Mutating an antibody against a DUF433 protein

An arginine on a target loop sits at the centre of this site, with antibody aromatics against its side chain and aspartates at its charged tip and backbone. It belongs to a DUF433 domain-containing protein from Rhodohalobacter, of which this sequence may be one domain.

Target: MAPGNNPIEKRKDVLGGTPVFKSTRVPVSTFFEYLELGHTINDFLNDFPTVSREQAIQVLEKFKDQLLQPQ

Starting antibody Fv: VH: DVQLQESGPGLVKPSQSLSLTCSVTGYSISEYFLWNWIRQFPGNKLEWMGYIDNDGNTYYNPSLKNRVSITRDTSKNQFFLKLNSVTAEDTARYYCTRDSDGSGYWGQGTLVTVSA VL: DIVMTQSQKFMSTSVGDRVSITCKASQNIRSFLAWYQQKPGQSPKLLIYSASRRATGVPDRFTGSGSGTDFTLTINNMKSEDLADYFCQQYFGDSFTFGAGTKLELK

Here is the predicted structure of the unmutated complex.
Amino acid sequence: MAPGNNPIEKRKDVLGGTPVFKSTRVPVSTFFEYLELGHTINDFLNDFPTVSREQAIQVLEKFKDQLLQPQ
Amino acid sequence: DVQLQESGPGLVKPSQSLSLTCSVTGYSISEYFLWNWIRQFPGNKLEWMGYIDNDGNTYYNPSLKNRVSITRDTSKNQFFLKLNSVTAEDTARYYCTRDSDGSGYWGQGTLVTVSA
Amino acid sequence: DIVMTQSQKFMSTSVGDRVSITCKASQNIRSFLAWYQQKPGQSPKLLIYSASRRATGVPDRFTGSGSGTDFTLTINNMKSEDLADYFCQQYFGDSFTFGAGTKLELK
């Protein structure tokens, strides 16, 4: 993933430093919890409109790339 | 539809505690959002008091110091405000809200008067 | 504490006008800025979030702009139902603050 295009940020004064989607206060964990409960990406984006579809996809791609990296 | 409604005593004596209930319908307070108390003073000034998140963690306005506490009862889908040691300066309309980024859903507000 | 300043307490306007309401933050809040409309006897209603994004059901004559410390709410083609109090609010950190409000009045 390119260094200047990270979809995730942490700020100590936002939810105790919880990882959030960049430029939002929406936890990345909330996105995964939506999917784990059987909701669609569209359901998540409707409830959290400050998150763009591009950011949500970038998060999925980030973890896919991490899983595909050699040990 | 998500609806929030405030309830509690409209009159509180100085030095006592103010206690309010927010009753939520249409969404579980244990899922995914921030649940706030906000008050509006005479003269329309708005002040955020604090929130409780979906996991039960609380965050408070530092200017209220340790006078404020927010709790919840997820089985009744309610969250609560307690404000200790009130004075006439705590007279305001109190709102509960649901928030993600900014504030989205507001109750109608309940007027609380602090008077002897 | 992040102080939000709305320097105009009152603004006189007419139906059809373009109106701009300003809000200044005491520190950089990036785009974590919301605008609310409040009509007499009603709860505040969210108009704008993320400095420039309209909430659901808000007419496109309402636009928000700015980032950092200087923010503007603009109403194009002002209508009589737009006469209200307008508040800015920052949600940058874990402590939220509101501006003191700007009341739109008819000339």
């Amino acid at each position: 993933m390119a260094p200047g295009n990270n979809p995730i940020e942490k700020r100590k004064d936002v939810l105790g430093g919880t990882p959030v989607f960049k430029s939002t206060r929406v936890p990345v964990s909330t996105f995964f919890e939506y999917l784990e409960l059987g909701h669609t990406i569209n359901d998540f984006l409707n409830d959290f409109p400050t998150v763009s579809r591009e950011q949500a996809i970038q998060v999925l791609e980030k973890f896919k790339d991490q899983l595909l990296q050699p040990q | 539809d998500v609806q929030l409604q405030e309830s509690g005593p409209g009159l509180v004596k100085p030095s006592q505690s103010l206690s309010l209930t927010c009753s939520v319908t249409g969404y579980s307070i244990s899922e995914y959002f921030l649940w706030n108390w906000i008050r509006q003073f005479p003269g329309n000034k708005l002040e955020w008091m604090g929130y409780i998140d979906n996991d039960g963690n609380t965050y408070y306005n530092p200017s209220l110091k340790n006078r404020v506490s927010i709790t919840r009862d997820t089985s009744k889908n309610q969250f609560f405000l307690k404000l200790n040691s009130v004075t006439a300066e705590d007279t305001a309309r109190y709102y509960c809200t649901r928030d993600s980024d900014g504030s989205g859903y507001w109750g109608q507000g309940t007027l609380v008067t602090v008077s002897a | 504490d992040i102080v939000m300043t709305q320097s105009q307490k009152f603004m006189s306007t007419s139906v059809g006008d373009r109106v701009s309401i300003t809000c200044k933050a005491s520190q950089n809040i990036r785009s974590f800025l919301a605008w609310y409309q409040q009509k007499p006897g009603q709860s505040p209603k969210l108009l704008i979030y993320s400095a420039s994004r309209r909430a659901t059901g808000v007419p496109d004559r309402f636009t928000g702009s700015g980032s950092g410390t200087d923010f503007t709410l603009t109403i194009n083609n002002m209508k009589s139902e737009d006469l209200a109090d307008y508040f800015c609010q920052q949600y940058f950190g874990d402590s939220f603050t509101f501006g003191a409000g700007t009341k739109l009045e008819l000339k």

Every structure and binding effect here comes from computation, not measurement. Numbering runs sequentially along each chain, without an antibody numbering scheme. Each candidate is made from, and compared with, the best design so far, called the parent.

1. Problem: Heavy Asp101, in CDR-H3, touches target Thr24 and hydrogen-bonds to target Thr50 and the Arg25 backbone. What does heavy p.Asp101Ser do? Solution: The predicted effect is negative, and no reliable pose emerges. Serine is shorter and uncharged, so it probably cannot bridge the two target loops.

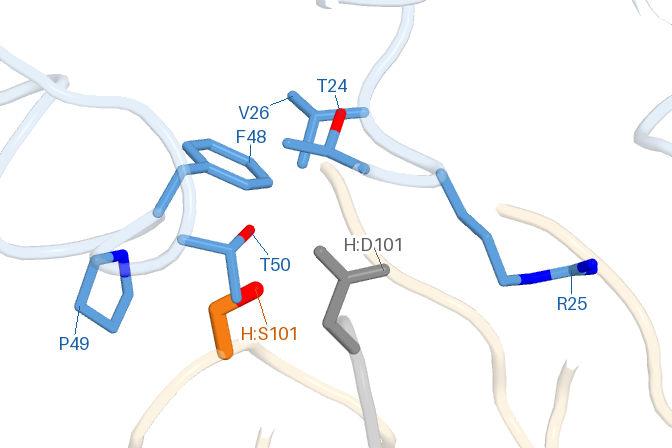
Heavy p.Asp101Ser, overlaid on the parent's pose, with the old side chain gray, the new one orange and target residues, including Thr24, Arg25 and Thr50, blue. These views use one predicted model apiece and draw its polar contacts as dashes; a bond that most other predictions lack is treated as absent in the text.

2. Problem: Heavy Tyr32, in CDR-H1, lies against target Thr30, Glu33, Tyr34 and Phe48. Light Arg30, in CDR-L1, pairs with target Glu9 and hydrogen-bonds to Ser23, close to the like-charged Arg11. How does heavy p.Tyr32Phe + light p.Arg30Asp fare? Solution: Its predicted effect is negative, with the placement uncertain. An acid facing Glu9 could be unwelcome, but neither mutation is isolated.

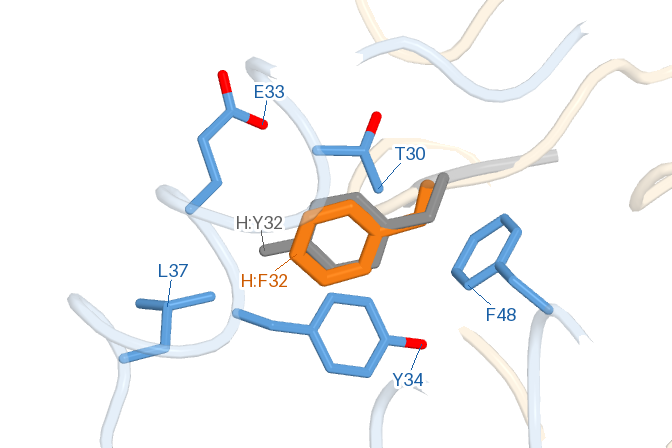
Heavy p.Tyr32Phe beside target Thr30, Glu33, Tyr34 and Phe48.

3. Problem: Heavy Tyr32 and Ser100 both touch target Phe48, while light Arg53, in CDR-L2, hydrogen-bonds to the target Pro49 backbone. What follows from heavy p.Tyr32Phe + heavy p.Ser100Asp + light p.Arg53Lys? Solution: A negative effect is predicted, without a trustworthy pose. Putting a carboxylate against Phe48 may be costly, as may shortening the reach to Pro49.

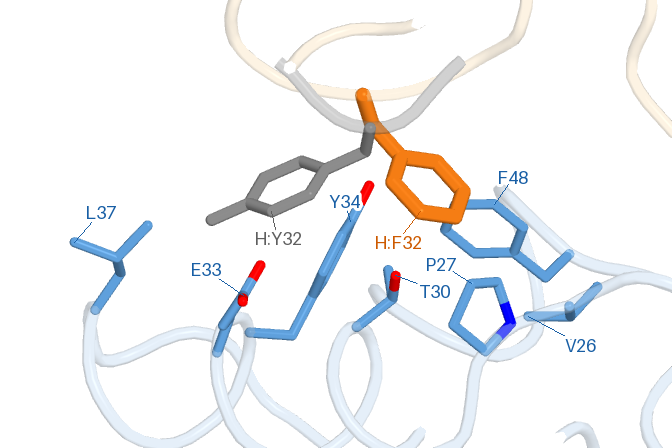
Heavy p.Tyr32Phe overlaid on the parent's pose, near target Thr30, Tyr34 and Phe48.

4. Problem: Light Phe32 covers target Arg11, Ser23, Thr24 and Arg25, and light Tyr91, in CDR-L3, also meets Arg25. What happens with light p.Phe32Ser + light p.Tyr91Glu? Solution: The predicted effect is negative, and the complex is poorly defined. Aromatic faces suit arginine's flat guanidinium group, and an added negative charge apparently cannot make up for removing them.

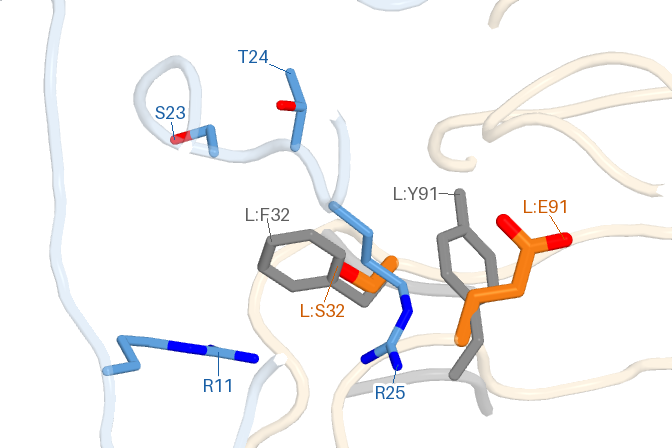
Light p.Phe32Ser + light p.Tyr91Glu around target Arg11, Ser23, Thr24 and Arg25.

5. Problem: Heavy Tyr32 rests on the target helix carrying Glu33. Heavy Tyr51, in CDR-H2, touches target Leu15 and hydrogen-bonds to Arg25, while light Phe92 holds target Arg11 through packing and a backbone hydrogen bond. What of heavy p.Tyr32Glu + heavy p.Tyr51Phe + light p.Phe92Tyr? Solution: Negative is the predicted effect, with no dependable pose. Glutamate may be repelled by Glu33, and Phe51 lacks the hydroxyl that bonded Arg25.

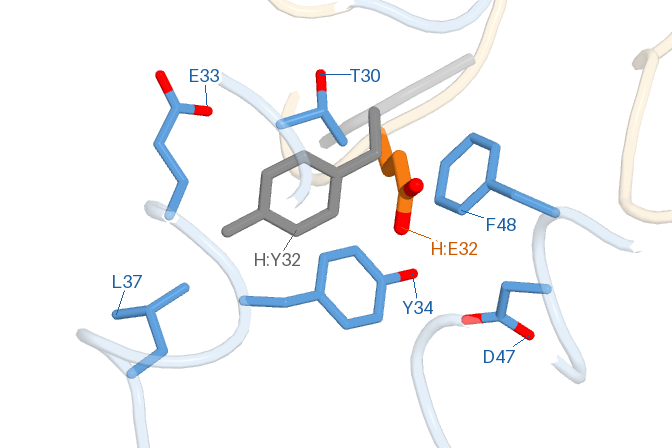
Heavy p.Tyr32Glu overlaid on the parent's pose, near target Glu33, Tyr34 and Phe48.

6. Problem: Heavy Phe33 and Ser100 each contact target Phe48. How does heavy p.Phe33Tyr + heavy p.Ser100Arg compare? Solution: The predicted effect is negative, and the docking is unresolved. Arginine is much the larger change and may crowd this spot, though that is only an inference.

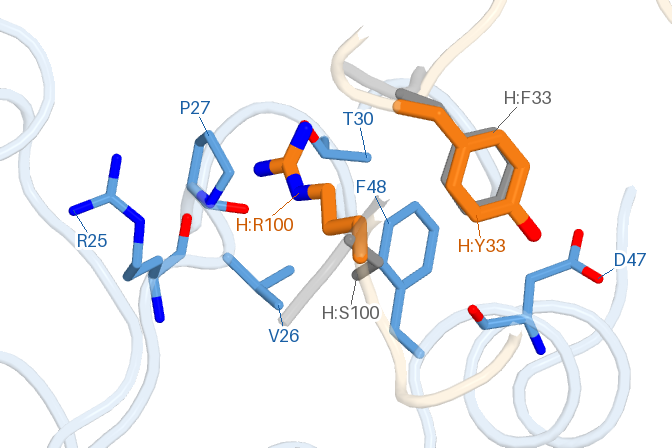
Heavy p.Phe33Tyr + heavy p.Ser100Arg overlaid on the parent's pose, by target Asp47 and Phe48.

7. Problem: Light Gly93, in CDR-L3, hydrogen-bonds to target Arg25 through its backbone. What does light p.Gly93Val bring? Solution: The predicted effect is strongly positive, and this candidate becomes the parent. Valine gives up that bond but settles against target Asp13, and heavy Leu34 now reaches target Leu15. Light Arg30 loses its bond to target Ser23, and light Phe32 leaves Arg11. The branched side chain plausibly adds buried surface and stiffens the loop.

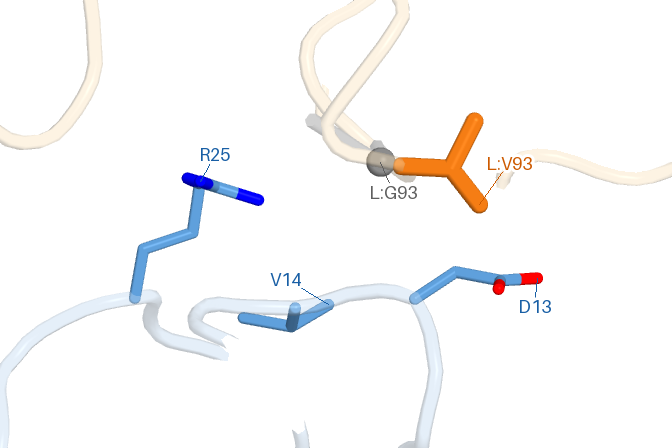
Light p.Gly93Val near target Asp13, Val14 and Arg25.

8. Problem: Heavy Phe33 touches target Phe48, and heavy Tyr51 spans target Leu15 and Arg25. Where does heavy p.Phe33Val + heavy p.Tyr51Asp lead? Solution: To a strongly negative predicted effect, with no credible pose. Both rings give way to short side chains, probably leaving hydrophobic Phe48 and Leu15 poorly covered.

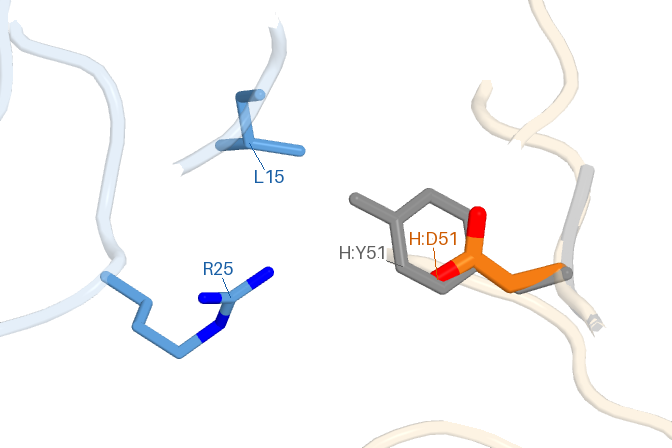
Heavy p.Tyr51Asp overlaid on the parent's pose, with target Leu15 and Arg25.

9. Problem: Heavy Phe33 meets target Phe48, heavy Asp101 bonds to target Thr50 and the Arg25 backbone, and light Arg53 bonds to target Pro49. What does heavy p.Phe33Met + heavy p.Asp101Gln + light p.Arg53His do? Solution: The predicted effect is strongly negative. Met33 keeps Phe48 and Gln101 keeps Thr50, but the Arg25 bond disappears, His53 finds no steady partner, and heavy Leu34 leaves target Leu15. The lost backbone bonds may explain part of the cost.

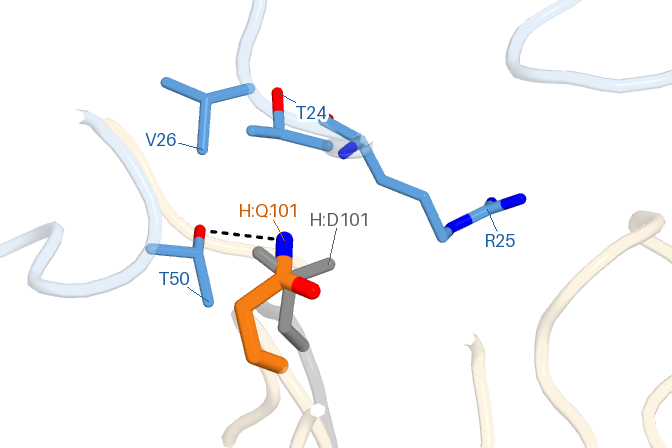
Heavy p.Asp101Gln among target Thr24, Arg25, Val26 and Thr50.

10. Problem: Light Phe32 lies over target Ser23, Thr24 and Arg25, light Tyr91 touches Arg25, and light framework Tyr49 touches target Thr50. How about light p.Phe32Asp + light p.Tyr49Trp + light p.Tyr91Glu? Solution: A large negative effect is predicted. Trp49 covers target Pro49 and Thr50, but Asp32 only grazes target Arg11, and Glu91 bonds to Arg25 through its backbone, forming no salt bridge. Heavy Asp101 gains contact with Pro49 and loses its Arg25 bond. As in candidate 4, removing the rings around Arg25 seems costly.

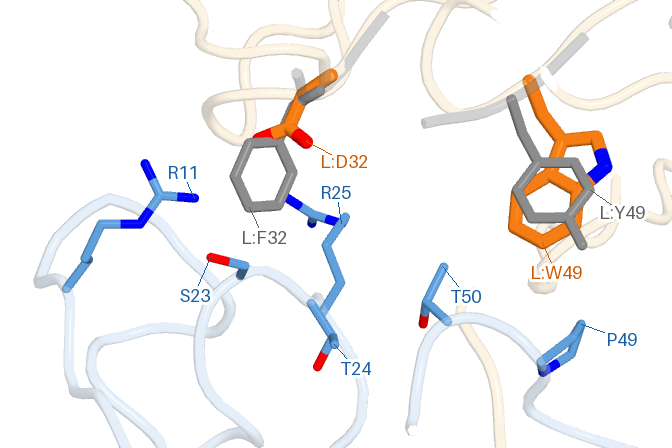
Light p.Phe32Asp + light p.Tyr49Trp with target Arg11, Arg25, Pro49 and Thr50.

11. Problem: Heavy Glu31 has no steady target contact, heavy Phe33 touches target Phe48, and light Phe92 holds target Arg11. What comes of heavy p.Glu31Arg + heavy p.Phe33Tyr + light p.Phe92Tyr? Solution: The predicted effect is positive, and all three mutations enter the parent. Tyr33 keeps Phe48 and adds a hydrogen bond to the target Asp47 backbone, Tyr92 preserves the Arg11 contacts, and Arg31 remains unengaged. The new bond may help, but credit cannot be assigned. Both tyrosines appeared earlier in losing combinations, so a group's result need not describe each member.

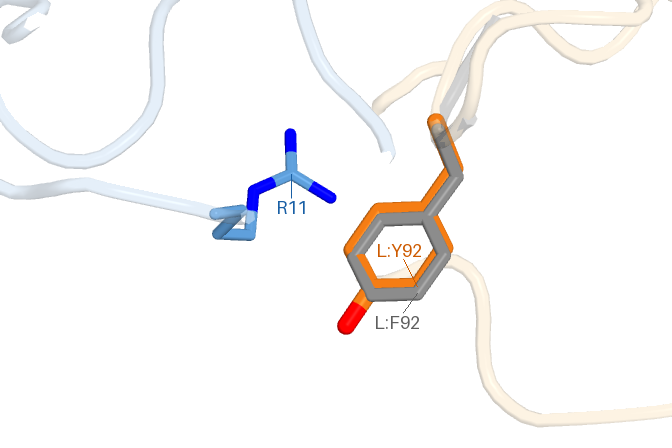
Light p.Phe92Tyr beside target Arg11.

12. Problem: Light Arg53 bonds to the target Pro49 backbone, and light Tyr92 holds target Arg11. What is the effect of light p.Arg53Lys + light p.Tyr92Trp? Solution: It is predicted to be strongly negative. Trp92 retains Arg11, but Lys53 merely brushes target Pro49 and Thr50. Heavy Tyr33 loses its bond to target Asp47, and light Arg30 parts from target Glu9 and Arg11. Lysine may lack arginine's bonding geometry, or the larger ring may shift the fit.

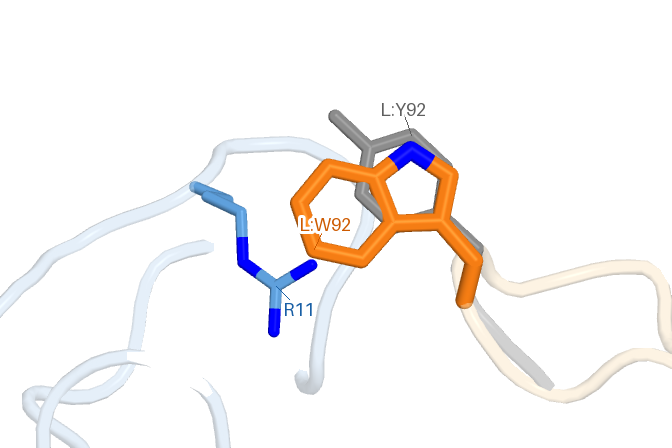
Light p.Tyr92Trp beside target Arg11.

13. Problem: Heavy Tyr32 now touches target Thr30, Tyr34 and Phe48, and heavy Asp101 bonds to target Thr50. How does heavy p.Tyr32Gln + heavy p.Asp101Ser turn out? Solution: The predicted effect is negative by a wide margin. Gln32 gains a hydrogen bond to Thr30 but leaves Tyr34, and Ser101 scarcely reaches Thr50. That serine was unfavorable alone in candidate 1, and losing the ring may add to the cost.

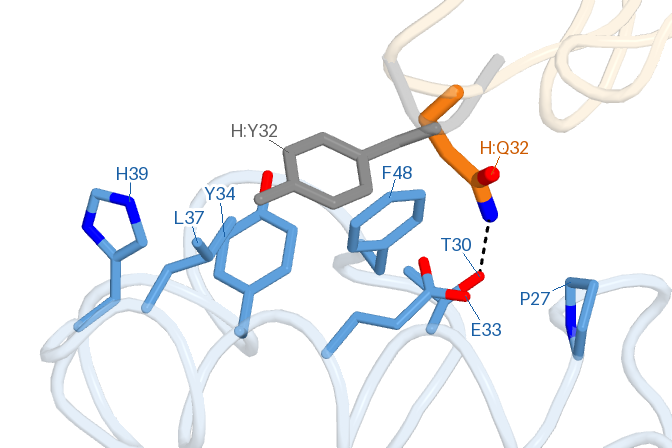
Heavy p.Tyr32Gln near target Thr30, Tyr34 and Phe48.

14. Problem: Heavy Tyr32 sits against target Thr30, Tyr34 and Phe48, light Arg30 pairs with target Glu9 near Arg11, and light Phe96 touches target Arg25. What does heavy p.Tyr32Phe + light p.Arg30Asp + light p.Phe96Leu yield? Solution: The predicted effect is about neutral, so the parent stays. Phe32 adds contact with target Glu33, while Asp30 disengages. Leu96 and light Phe32 loosen from Arg25, which gains a salt bridge to heavy Asp99. Gains and losses may cancel, and the Glu9 pairing looks dispensable in this setting.

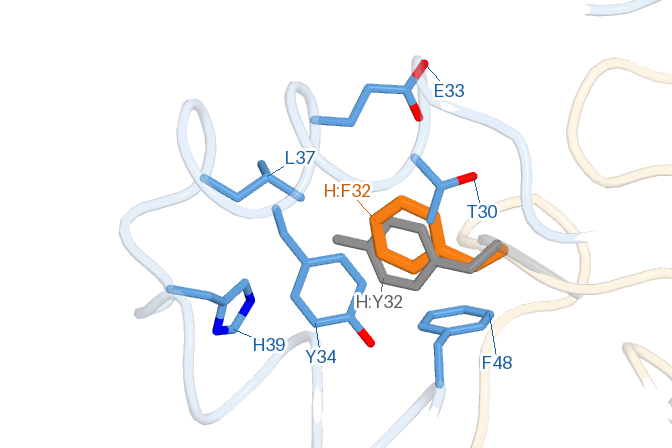
Heavy p.Tyr32Phe with target Thr30, Glu33, Tyr34 and Phe48.

15. Problem: Heavy Tyr32 has those same neighbors, and heavy Asp53, in CDR-H2, has no steady target partner. What about heavy p.Tyr32Phe + heavy p.Asp53Thr? Solution: A positive effect is predicted, and both mutations are kept. Phe32 holds target Thr30 and Tyr34 and trades Phe48 for Leu37, while Thr53 grazes target Leu15. Light Tyr91 gains a backbone bond to target Arg25, and heavy Tyr33 loses its bond to Asp47. Less polar groups may suit these leucines, but heavy Phe32 has appeared in losing and neutral candidates, so it cannot claim the gain.

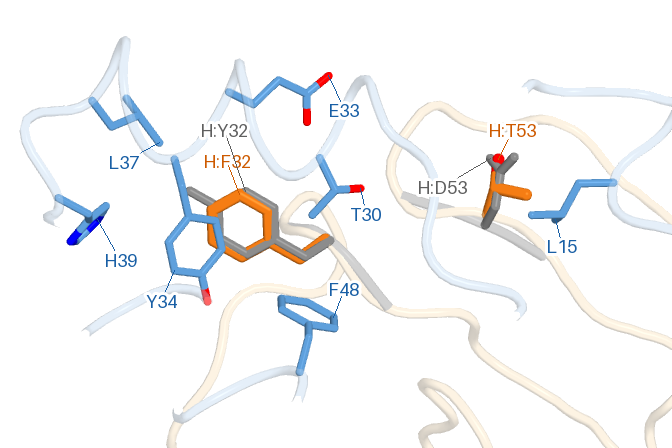
Heavy p.Tyr32Phe + heavy p.Asp53Thr with target Leu15, Thr30, Tyr34 and Leu37.

16. Problem: Heavy Asn54 skims target Glu33, heavy Ser100 touches target Phe48, and heavy Asp101 nestles among target Thr24, Arg25, Val26 and Thr50, bonding to Arg25 and Thr50. What does heavy p.Asn54Arg + heavy p.Ser100Arg + heavy p.Asp101Ser produce? Solution: The predicted effect is strongly negative. Arg54 forms a salt bridge with Glu33, heavy Phe32 also reaches Glu33, and Arg100 bonds to the target Asp47 backbone. Yet Ser101 keeps only a faint touch on Thr50, a loss that probably outweighs these additions.

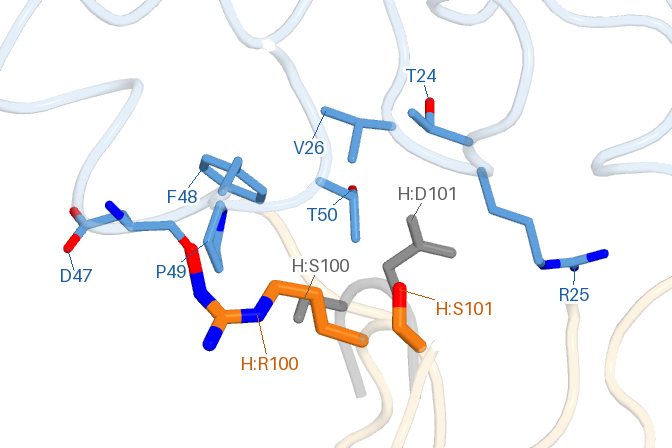
Heavy p.Ser100Arg + heavy p.Asp101Ser near target Arg25, Asp47, Phe48 and Thr50.

Candidate 15 is the best overall, with a confidently modelled interface and a strongly positive predicted effect relative to the start. It carries heavy p.Glu31Arg + heavy p.Tyr32Phe + heavy p.Phe33Tyr + heavy p.Asp53Thr + light p.Phe92Tyr + light p.Gly93Val.

Final antibody Fv: VH: DVQLQESGPGLVKPSQSLSLTCSVTGYSISRFYLWNWIRQFPGNKLEWMGYITNDGNTYYNPSLKNRVSITRDTSKNQFFLKLNSVTAEDTARYYCTRDSDGSGYWGQGTLVTVSA VL: DIVMTQSQKFMSTSVGDRVSITCKASQNIRSFLAWYQQKPGQSPKLLIYSASRRATGVPDRFTGSGSGTDFTLTINNMKSEDLADYFCQQYYVDSFTFGAGTKLELK

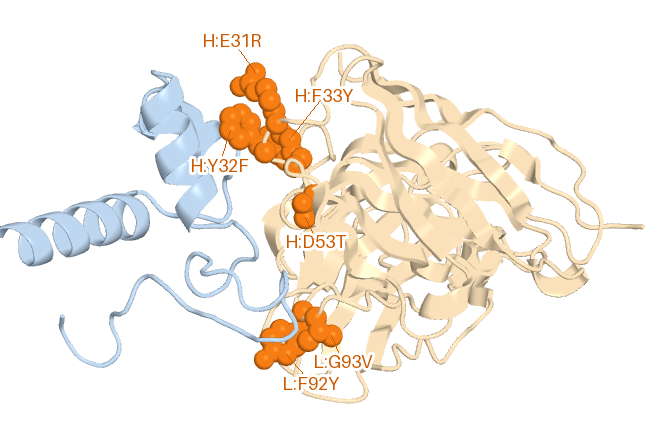
The final complex, with the target pale blue, the antibody pale orange and side chains that differ from the start as orange spheres.

What does this target want? The predictions favor aromatic cover for target Arg25, especially from light Phe32 and Tyr91, with light Asp94, never mutated here, supplying the salt bridge. They favor aspartate at heavy 101, linking the target Arg25 backbone to Thr50, and valine at light 93 against target Asp13, the only gain traced to a single mutation.

Around that core, they favor rings at heavy 32 for the target helix, heavy 33 for target Phe48, heavy 51 for target Leu15 and light 92 for target Arg11, along with a small heavy Ser100 and light Arg53 for the target Pro49 backbone. These preferences rest on combined mutations and are less certain. The predictions discourage replacing those rings with small or acidic side chains, and giving up heavy Asp101 even when new bonds form elsewhere.